The starting design was a 94-residue minibinder that lay with its fourth helix against prefoldin subunit 4 from Ascarididae.

The target's sequence: MNASSPVLKPQVTAEDQELINRFARLHQKSTELSEKLHSRTTEVNNLIDASDELLLLDEEDTARIPFKIGSVFVMYDQESMEEKLDRMKKELNMEINAITETNDKLQSEMAELKSRLYAKFGDSINLETEKDD

The starting binder's sequence: SSLMALLPSKEEIKKMSDEELDELIQKIEENVDSSEESRRALTNALRQLRKYTIEYDEEASEDDSEEERERRKRLRVKIVILRIVLIFLLPEMQ

The predicted pose of the binder on its target:
């Protein structure tokens, strides 16, 4: 006697297929948001590192080193650089918060869909993701 | 994708080979929509940043004179300012 014969599976209705398709779309969107979140977090860390290094410099030292980048002549004083870095950090943190909130909502809906689909289909489907912990 | 996220950390840039820097520059240039002059300025800035970072690291233990300490301070200032300028420019060029 061998359980390898087809196990009677619940029939997949059109509605069930729509739920499966929606789960896949939410998963794709969540993956895209997670990648964007990683990128924005890297940018914030770059800004924090730059801001910390700037704060360690004596203002006298920064005033003494003129430099030019190609045809773009840089005329920032230390206070202006600090202010702009702070604005950029604030804007990125706001974006990080918005992405996190959106992704949390997607994950909640995915968990609801996963629960409904596993209740009906059990081991016949696999909705686990790479970062399912 | 954000160009500023491609900017290497201090540790990454000092360990970077010439070939790796060229690859980074090419990747950044592929995503920049700007004049040839602006692209050359970006390339020069990235090469200067690596040059100064390596120079700062190589001379850390050779000389403890006041003259050397002042030179290293000025070099550190150049590195910090150049990195910040790149942080400001990369989003504008994307």
């Amino acid at each position: 006697m061998n359980a390898s014969s087809p196990v009677l599976k619940p029939q997949v209705t059109a509605e069930d297929q729509e739920l499966i398709n929606r789960f896949a779309r939410l998963h794709q969107k969540s993956t895209e948001l997670s990648e964007k979140l990683h990128s924005r977090t890297t940018e914030v860390n770059n800004l924090i590192d730059a801001s910390d290094e700037l704060l360690l410099l004596d203002e006298e030292d920064t005033a003494r080193i003129p430099f030019k980048i190609g045809s773009v002549f840089v005329m920032y004083d230390q206070e202006s650089m600090e202010e702009k870095l702070d604005r950029m950090k604030k804007e990125l943190n706001m974006e990080i918060n918005a992405i996190t909130e959106t992704n949390d909502k997607l994950q909640s809906e995915m968990a609801e869909l996963k629960s409904r689909l596993y209740a009906k289909f059990g081991d016949s489907i696999n909705l686990e993701t790479e970062k399912d912990d | 994708s954000s160009l500023m996220a491609l900017l290497p950390s201090k540790e990454e840039i000092k360990k970077m080979s010439d070939e790796e820097l060229d690859e980074l520059i090419q990747k950044i240039e592929e995503n920049v929509d700007s004049s040839e002059e602006s692209r050359r300025a970006l390339t020069n800035a990235l090469r200067q940043l690596r040059k100064y970072t390596i120079e700062y690291d190589e001379e850390a233990s050779e000389d403890d004179s006041e003259e050397e300490r002042e030179r290293r301070k000025r070099l550190r200032v150049k590195i910090v300012i150049l990195r910040i300028v790149l942080i400001f420019l990369l989003p504008e060029m994307q």

Along that helix, binder Val77, Val80, Ile81, Ile84, Val85, Ile87 and Phe88 covered a largely hydrophobic surface that included target Leu47, Leu54, Leu57, Phe67, Met81, Leu85 and Met88. The binder's N-terminal loop rested near target Glu43, while its Lys10 and Arg76 formed salt bridges with target Glu53. Nothing was measured at the bench: structures and outcomes alike were computed. Each variant was made from the best design so far, the baseline, and compared with it.

When I81F+I84F was introduced, the predicted complex was far weaker. Binder Ile81 had touched target Phe67 and Met81, and binder Ile84 had nestled among target Leu54, Met81 and Leu85. The variant could not be placed reliably, so crowding by the two rings was only a plausible explanation.

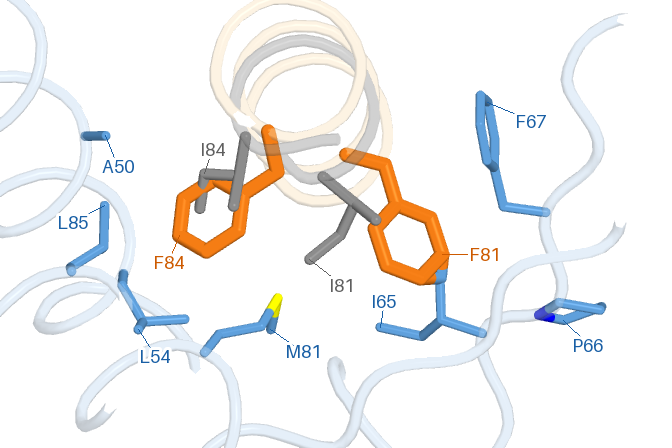
I81F+I84F near target Leu54, Phe67, Met81 and Leu85, with old side chains gray, new ones orange and target residues blue. Throughout, dashed lines are the polar contacts of just the one model drawn; the discussion ignores those that don't recur across predictions.

With L7I+V77D+V80L, the binder was expected to bind far less avidly. Binder Leu7 had only grazed target Asn46, but both valines had leaned on target Leu57. No dependable arrangement emerged; a charge at binder position 77, beside that leucine, may have been costly.

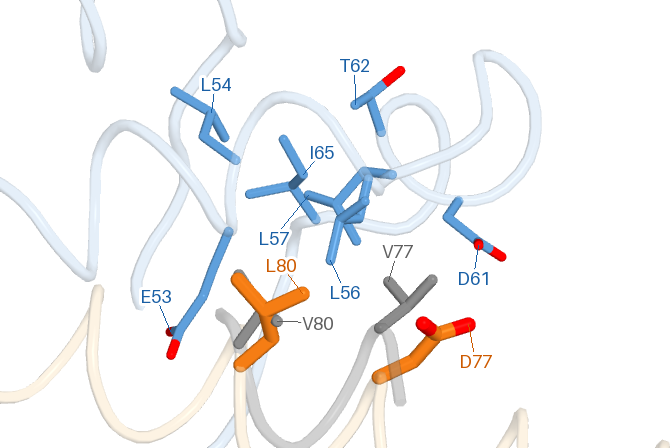
V77D+V80L beside target Glu53, Leu57 and Asp61.

K10N+K73Y+P91Y seemed to leave predicted affinity about intact. Binder Asn10 gave up the salt bridge to target Glu53, while binder Tyr73 hydrogen-bonded to target Asp61 and the Asp58 backbone, and binder Tyr91 to target Glu91. Gains and losses perhaps cancelled, and the starting design remained the baseline.

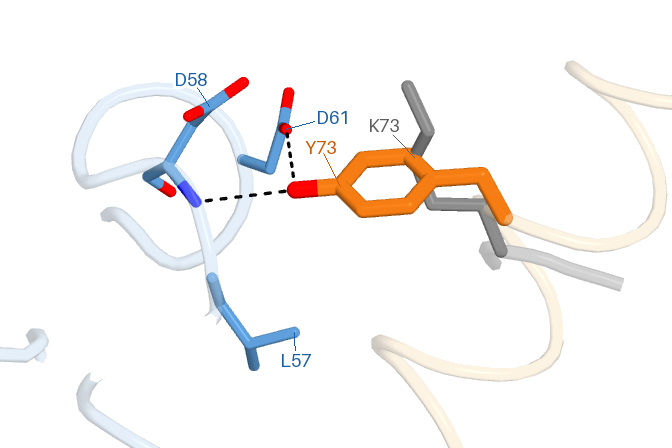
K73Y with target Leu57, Asp58 and Asp61.

The E37S+I81R+F88R variant, set against the baseline, was modelled as a far weaker binder. Binder Glu37 had hydrogen-bonded to target Ser71, and binder Ile81 and Phe88 had covered the greasy patch around target Met81. Burying arginines there would probably be expensive, though the variant's position was too uncertain to show it.

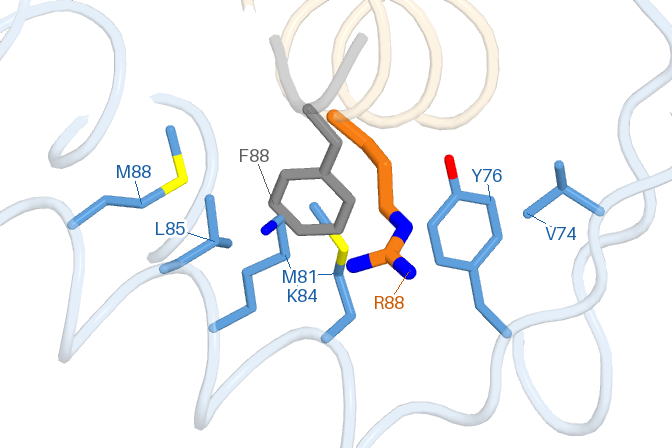
F88R among target Tyr76, Met81, Lys84 and Met88.

When A5F+E37L was introduced, the computed complex was much weaker. Binder residue 5 shifted from target Thr42 to Glu43, and binder Ser2 lost its hydrogen bond to that glutamate. Binder Leu37 met target Val72 but could not keep the hydrogen bond to target Ser71. Either disturbance might have been responsible.

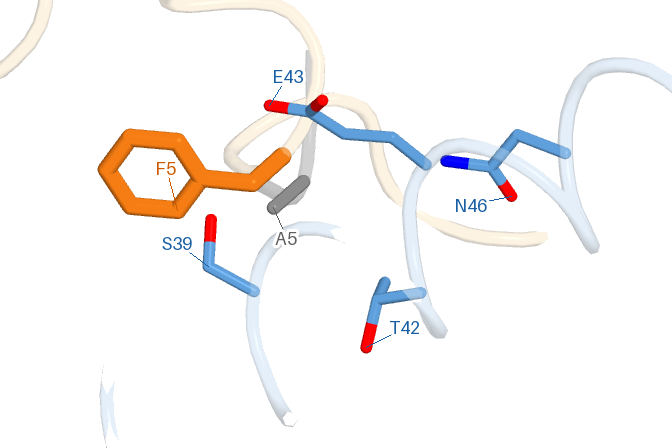
A5F near target Thr42, Glu43 and Asn46.

With R76P+I87R, the binder was predicted to hold the target far less avidly. The swaps removed a salt bridge to target Glu53 and an isoleucine lying against target Leu47 and Met88, and no trustworthy placement remained. Proline tends to break helices, and arginine suits oily surroundings poorly, so both were suspects.

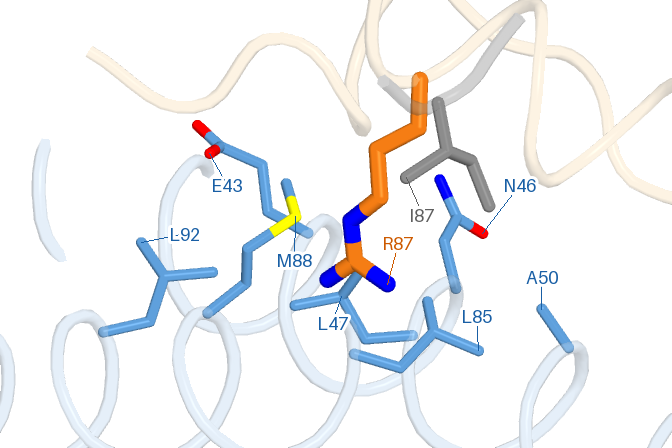
I87R, laid onto the earlier design's pose, near target Leu47 and Met88.

S2G+R74E+P91H seemed to enhance predicted affinity. Binder Gly2 surrendered serine's hydrogen bond to target Glu43, but the backbone of binder Met4 picked one up. Binder Glu74 reached target Ile65, binder His91 settled against target Met88, which proline had only brushed, and binder Glu92 paired with target Lys84. No single swap could take the credit, and all three entered the baseline.

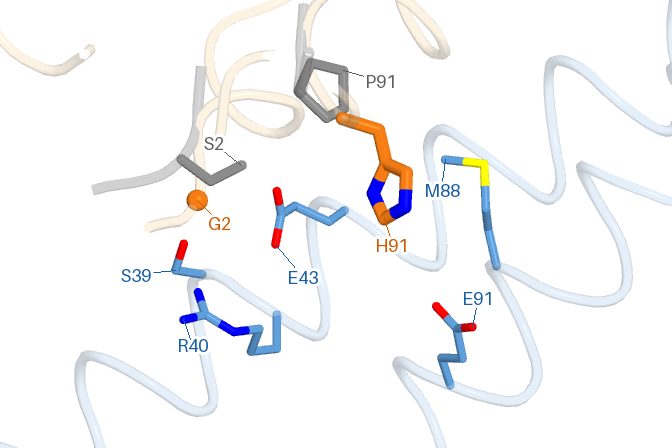
S2G+P91H with target Glu43, Met88 and Glu91.

The A5I+K73L+I84V variant was computed to be roughly equivalent to this new baseline. Binder Val84 kept target Met81 and Leu85 but fell short of target Leu54. Binder Ile5 left target Thr42, and binder Leu73 traded a salt bridge with target Asp61 for simple packing. A smaller branched residue at binder position 84 looked tolerable, but nothing was kept.

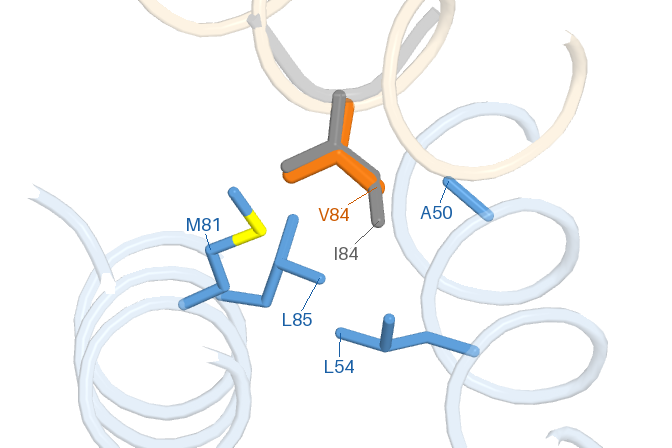
I84V facing target Leu54, Met81 and Leu85.

When A5S+F88M was introduced, the modelled complex was weaker. Binder Ser5 still met target Thr42, as alanine had. The binder's new methionine, however, missed target Met88, and binder Ile87 slipped off target Leu47. A flexible chain probably filled this hollow less well than a flat ring.

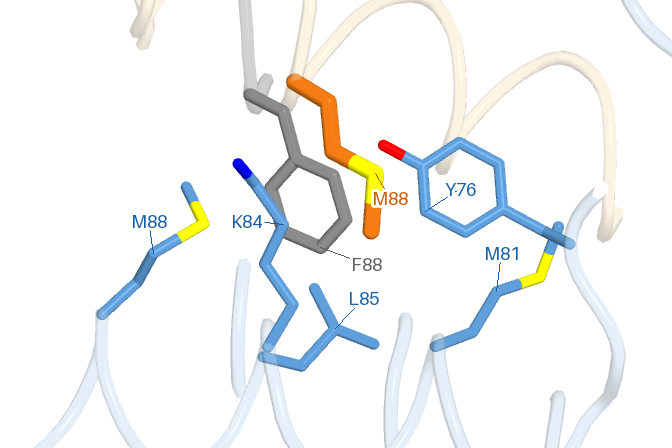
F88M beside target Met81, Lys84, Leu85 and Met88.

With M4I+V85E, the binder was expected to bind more avidly. Binder Ile4 preserved its backbone hydrogen bonds to target Glu43 and Asn46, and exchanged contact with target Met88 for Leu47. Where binder Val85 had touched target Ile69, glutamate lay along target Phe67 and hydrogen-bonded to the backbone of target Lys68. Binder Ile84 and Phe88 also gained contact with that phenylalanine, suggesting a snugger helix. Both swaps were carried forward.

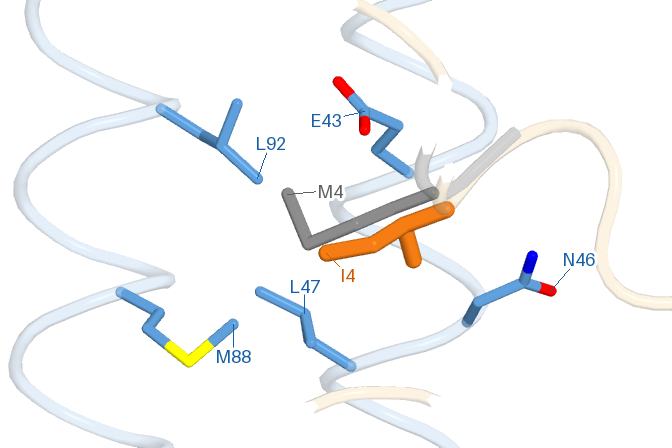
M4I near target Glu43, Asn46, Leu47 and Met88.

E68T+Q94S appeared to leave computed affinity essentially unchanged. Binder position 68 made no lasting contact with either side chain, and binder Gln94 had merely skimmed target Glu43. Both seemed peripheral, and the baseline stood.

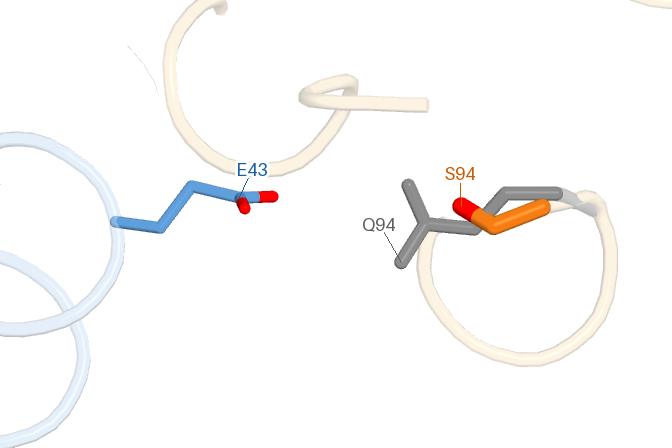
Q94S and target Glu43.

The V80F+I81F+E85Q variant, set against the baseline, was a weaker binder in the prediction. Binder Phe80 kept valine's partners, and binder Phe81 reached further, to target Asp61, Thr62 and Ile65. Yet binder Gln85 lacked the bond to the target's Lys68 backbone, and binder Lys10 parted from target Glu53. The extra packing apparently did not repay such losses.

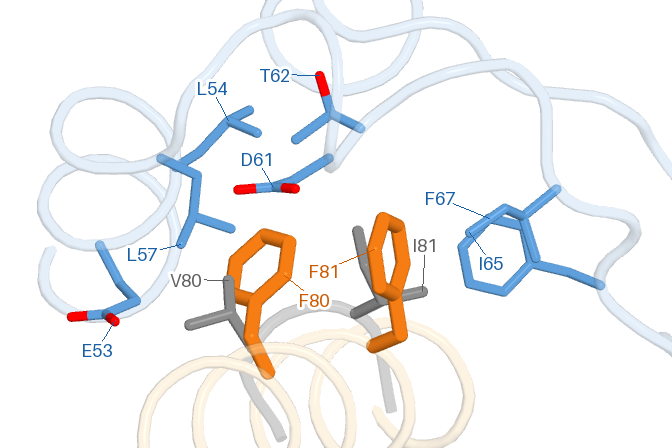
V80F+I81F against target Leu54, Leu57, Ile65 and Phe67.

When K10R+I84E+E85K was introduced, the predicted complex was far weaker. Binder Arg10 maintained the salt bridge to target Glu53. Binder Glu84, though, put a charge against target Leu54 and Met81, close to that same acidic residue, and binder Lys85 lost the bond to the target's Lys68 backbone. Charge burial and repulsion were likely contributors.

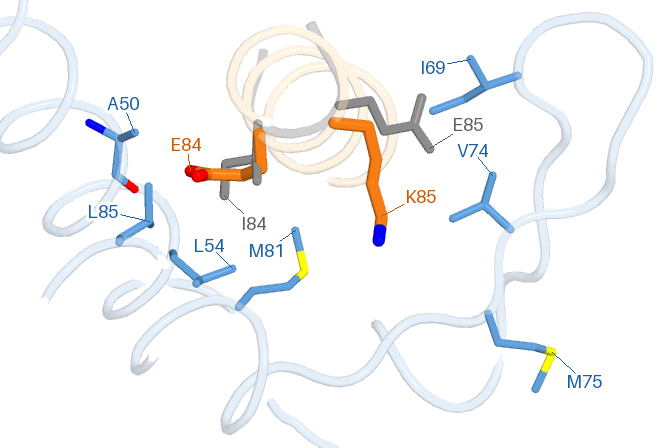
I84E+E85K among target Ala50, Leu54, Met81 and Leu85.

With N44D+I81Y, the binder was expected to bind much as before. Binder residue 44 stayed out of steady contact. Binder Tyr81 added target Thr62, Ile65 and Pro66 to isoleucine's partners, while binder Glu85 moved its hydrogen bond to the target's Gly70 backbone and binder Lys73 lost its salt bridge. A ring evidently could fit at position 81, but the swaps were not adopted.

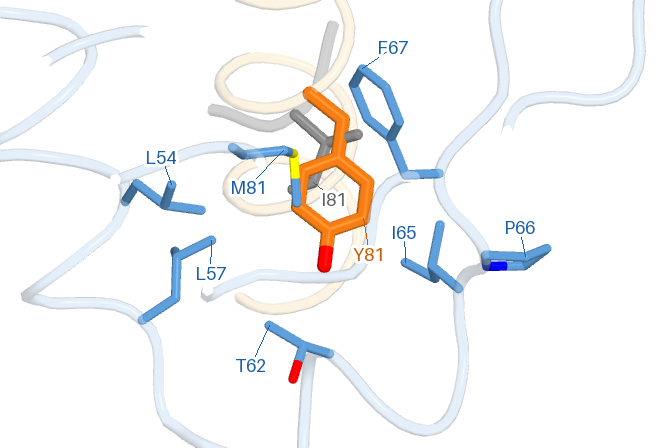
I81Y with target Thr62, Ile65, Pro66 and Phe67.

L3Y+I84W seemed to diminish modelled affinity sharply. Binder Tyr3 made a backbone hydrogen bond to target Glu43, and binder Trp84 kept isoleucine's partners while adding target Ala50. These contacts did not explain the drop. Binder Ile81 and Leu89 did lose target Met81 and Ile69, respectively, hinting that the bulky ring displaced its neighbours.

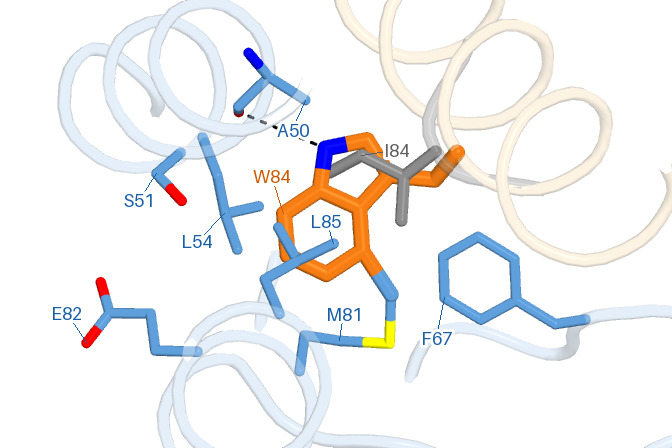
I84W amid target Ala50, Leu54, Phe67 and Met81.

The G2R+F88Y+Q94R variant was predicted to be a weaker binder than the baseline. Binder Arg2 bonded through its backbone to target Glu43, and binder Arg94 found no stable partner. Binder Tyr88 hydrogen-bonded to the target's Met81 backbone but lost target Phe67, Ile69 and Leu85. Satisfying the hydroxyl may have drawn the ring from its hydrophobic seat.

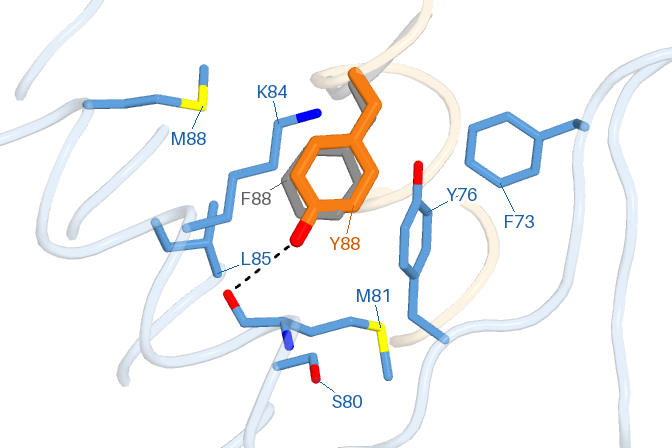
F88Y near target Tyr76, Met81, Lys84 and Met88.

The best design overall therefore carried S2G+M4I+R74E+V85E+P91H. It was predicted to bind far better than the start, with a confidently modelled interface.

Its sequence: SGLIALLPSKEEIKKMSDEELDELIQKIEENVDSSEESRRALTNALRQLRKYTIEYDEEASEDDSEEERERRKELRVKIVILRIELIFLLHEMQ

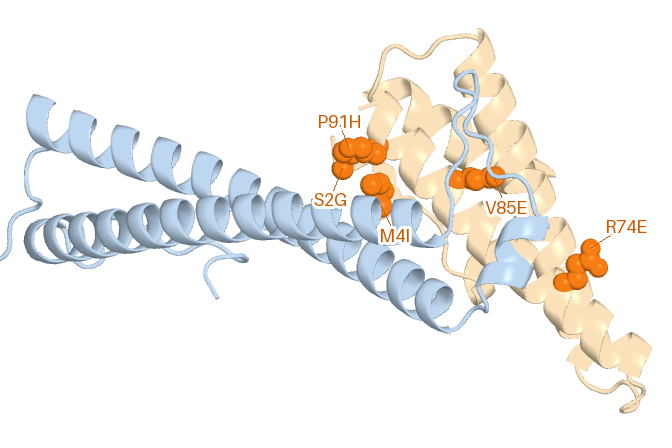
The whole final complex, with the target pale blue, the binder pale orange and the side chains changed from the start as orange spheres.

What the predictions favored against this target was a helix with a closely fitted hydrophobic face: valines at binder positions 77 and 80, isoleucines at 81, 84 and 87, and phenylalanine at 88. Position 81 tolerated tyrosine, and 84 tolerated valine. Around that core, they favored binder Glu85 reaching the target's backbone, Ile4 in a loop held against target Glu43 and Asn46, and binder His91 on target Met88, with salt bridges to target Glu53, Asp61 and Lys84 at the rim.

They disfavored variants with charges in the core, aromatic rings at binder position 84, replacements for binder Phe88, or proline at binder position 76. Because the swaps always came in groups, each of these preferences remained an inference, but touching more of the target was plainly no guarantee of tighter predicted binding.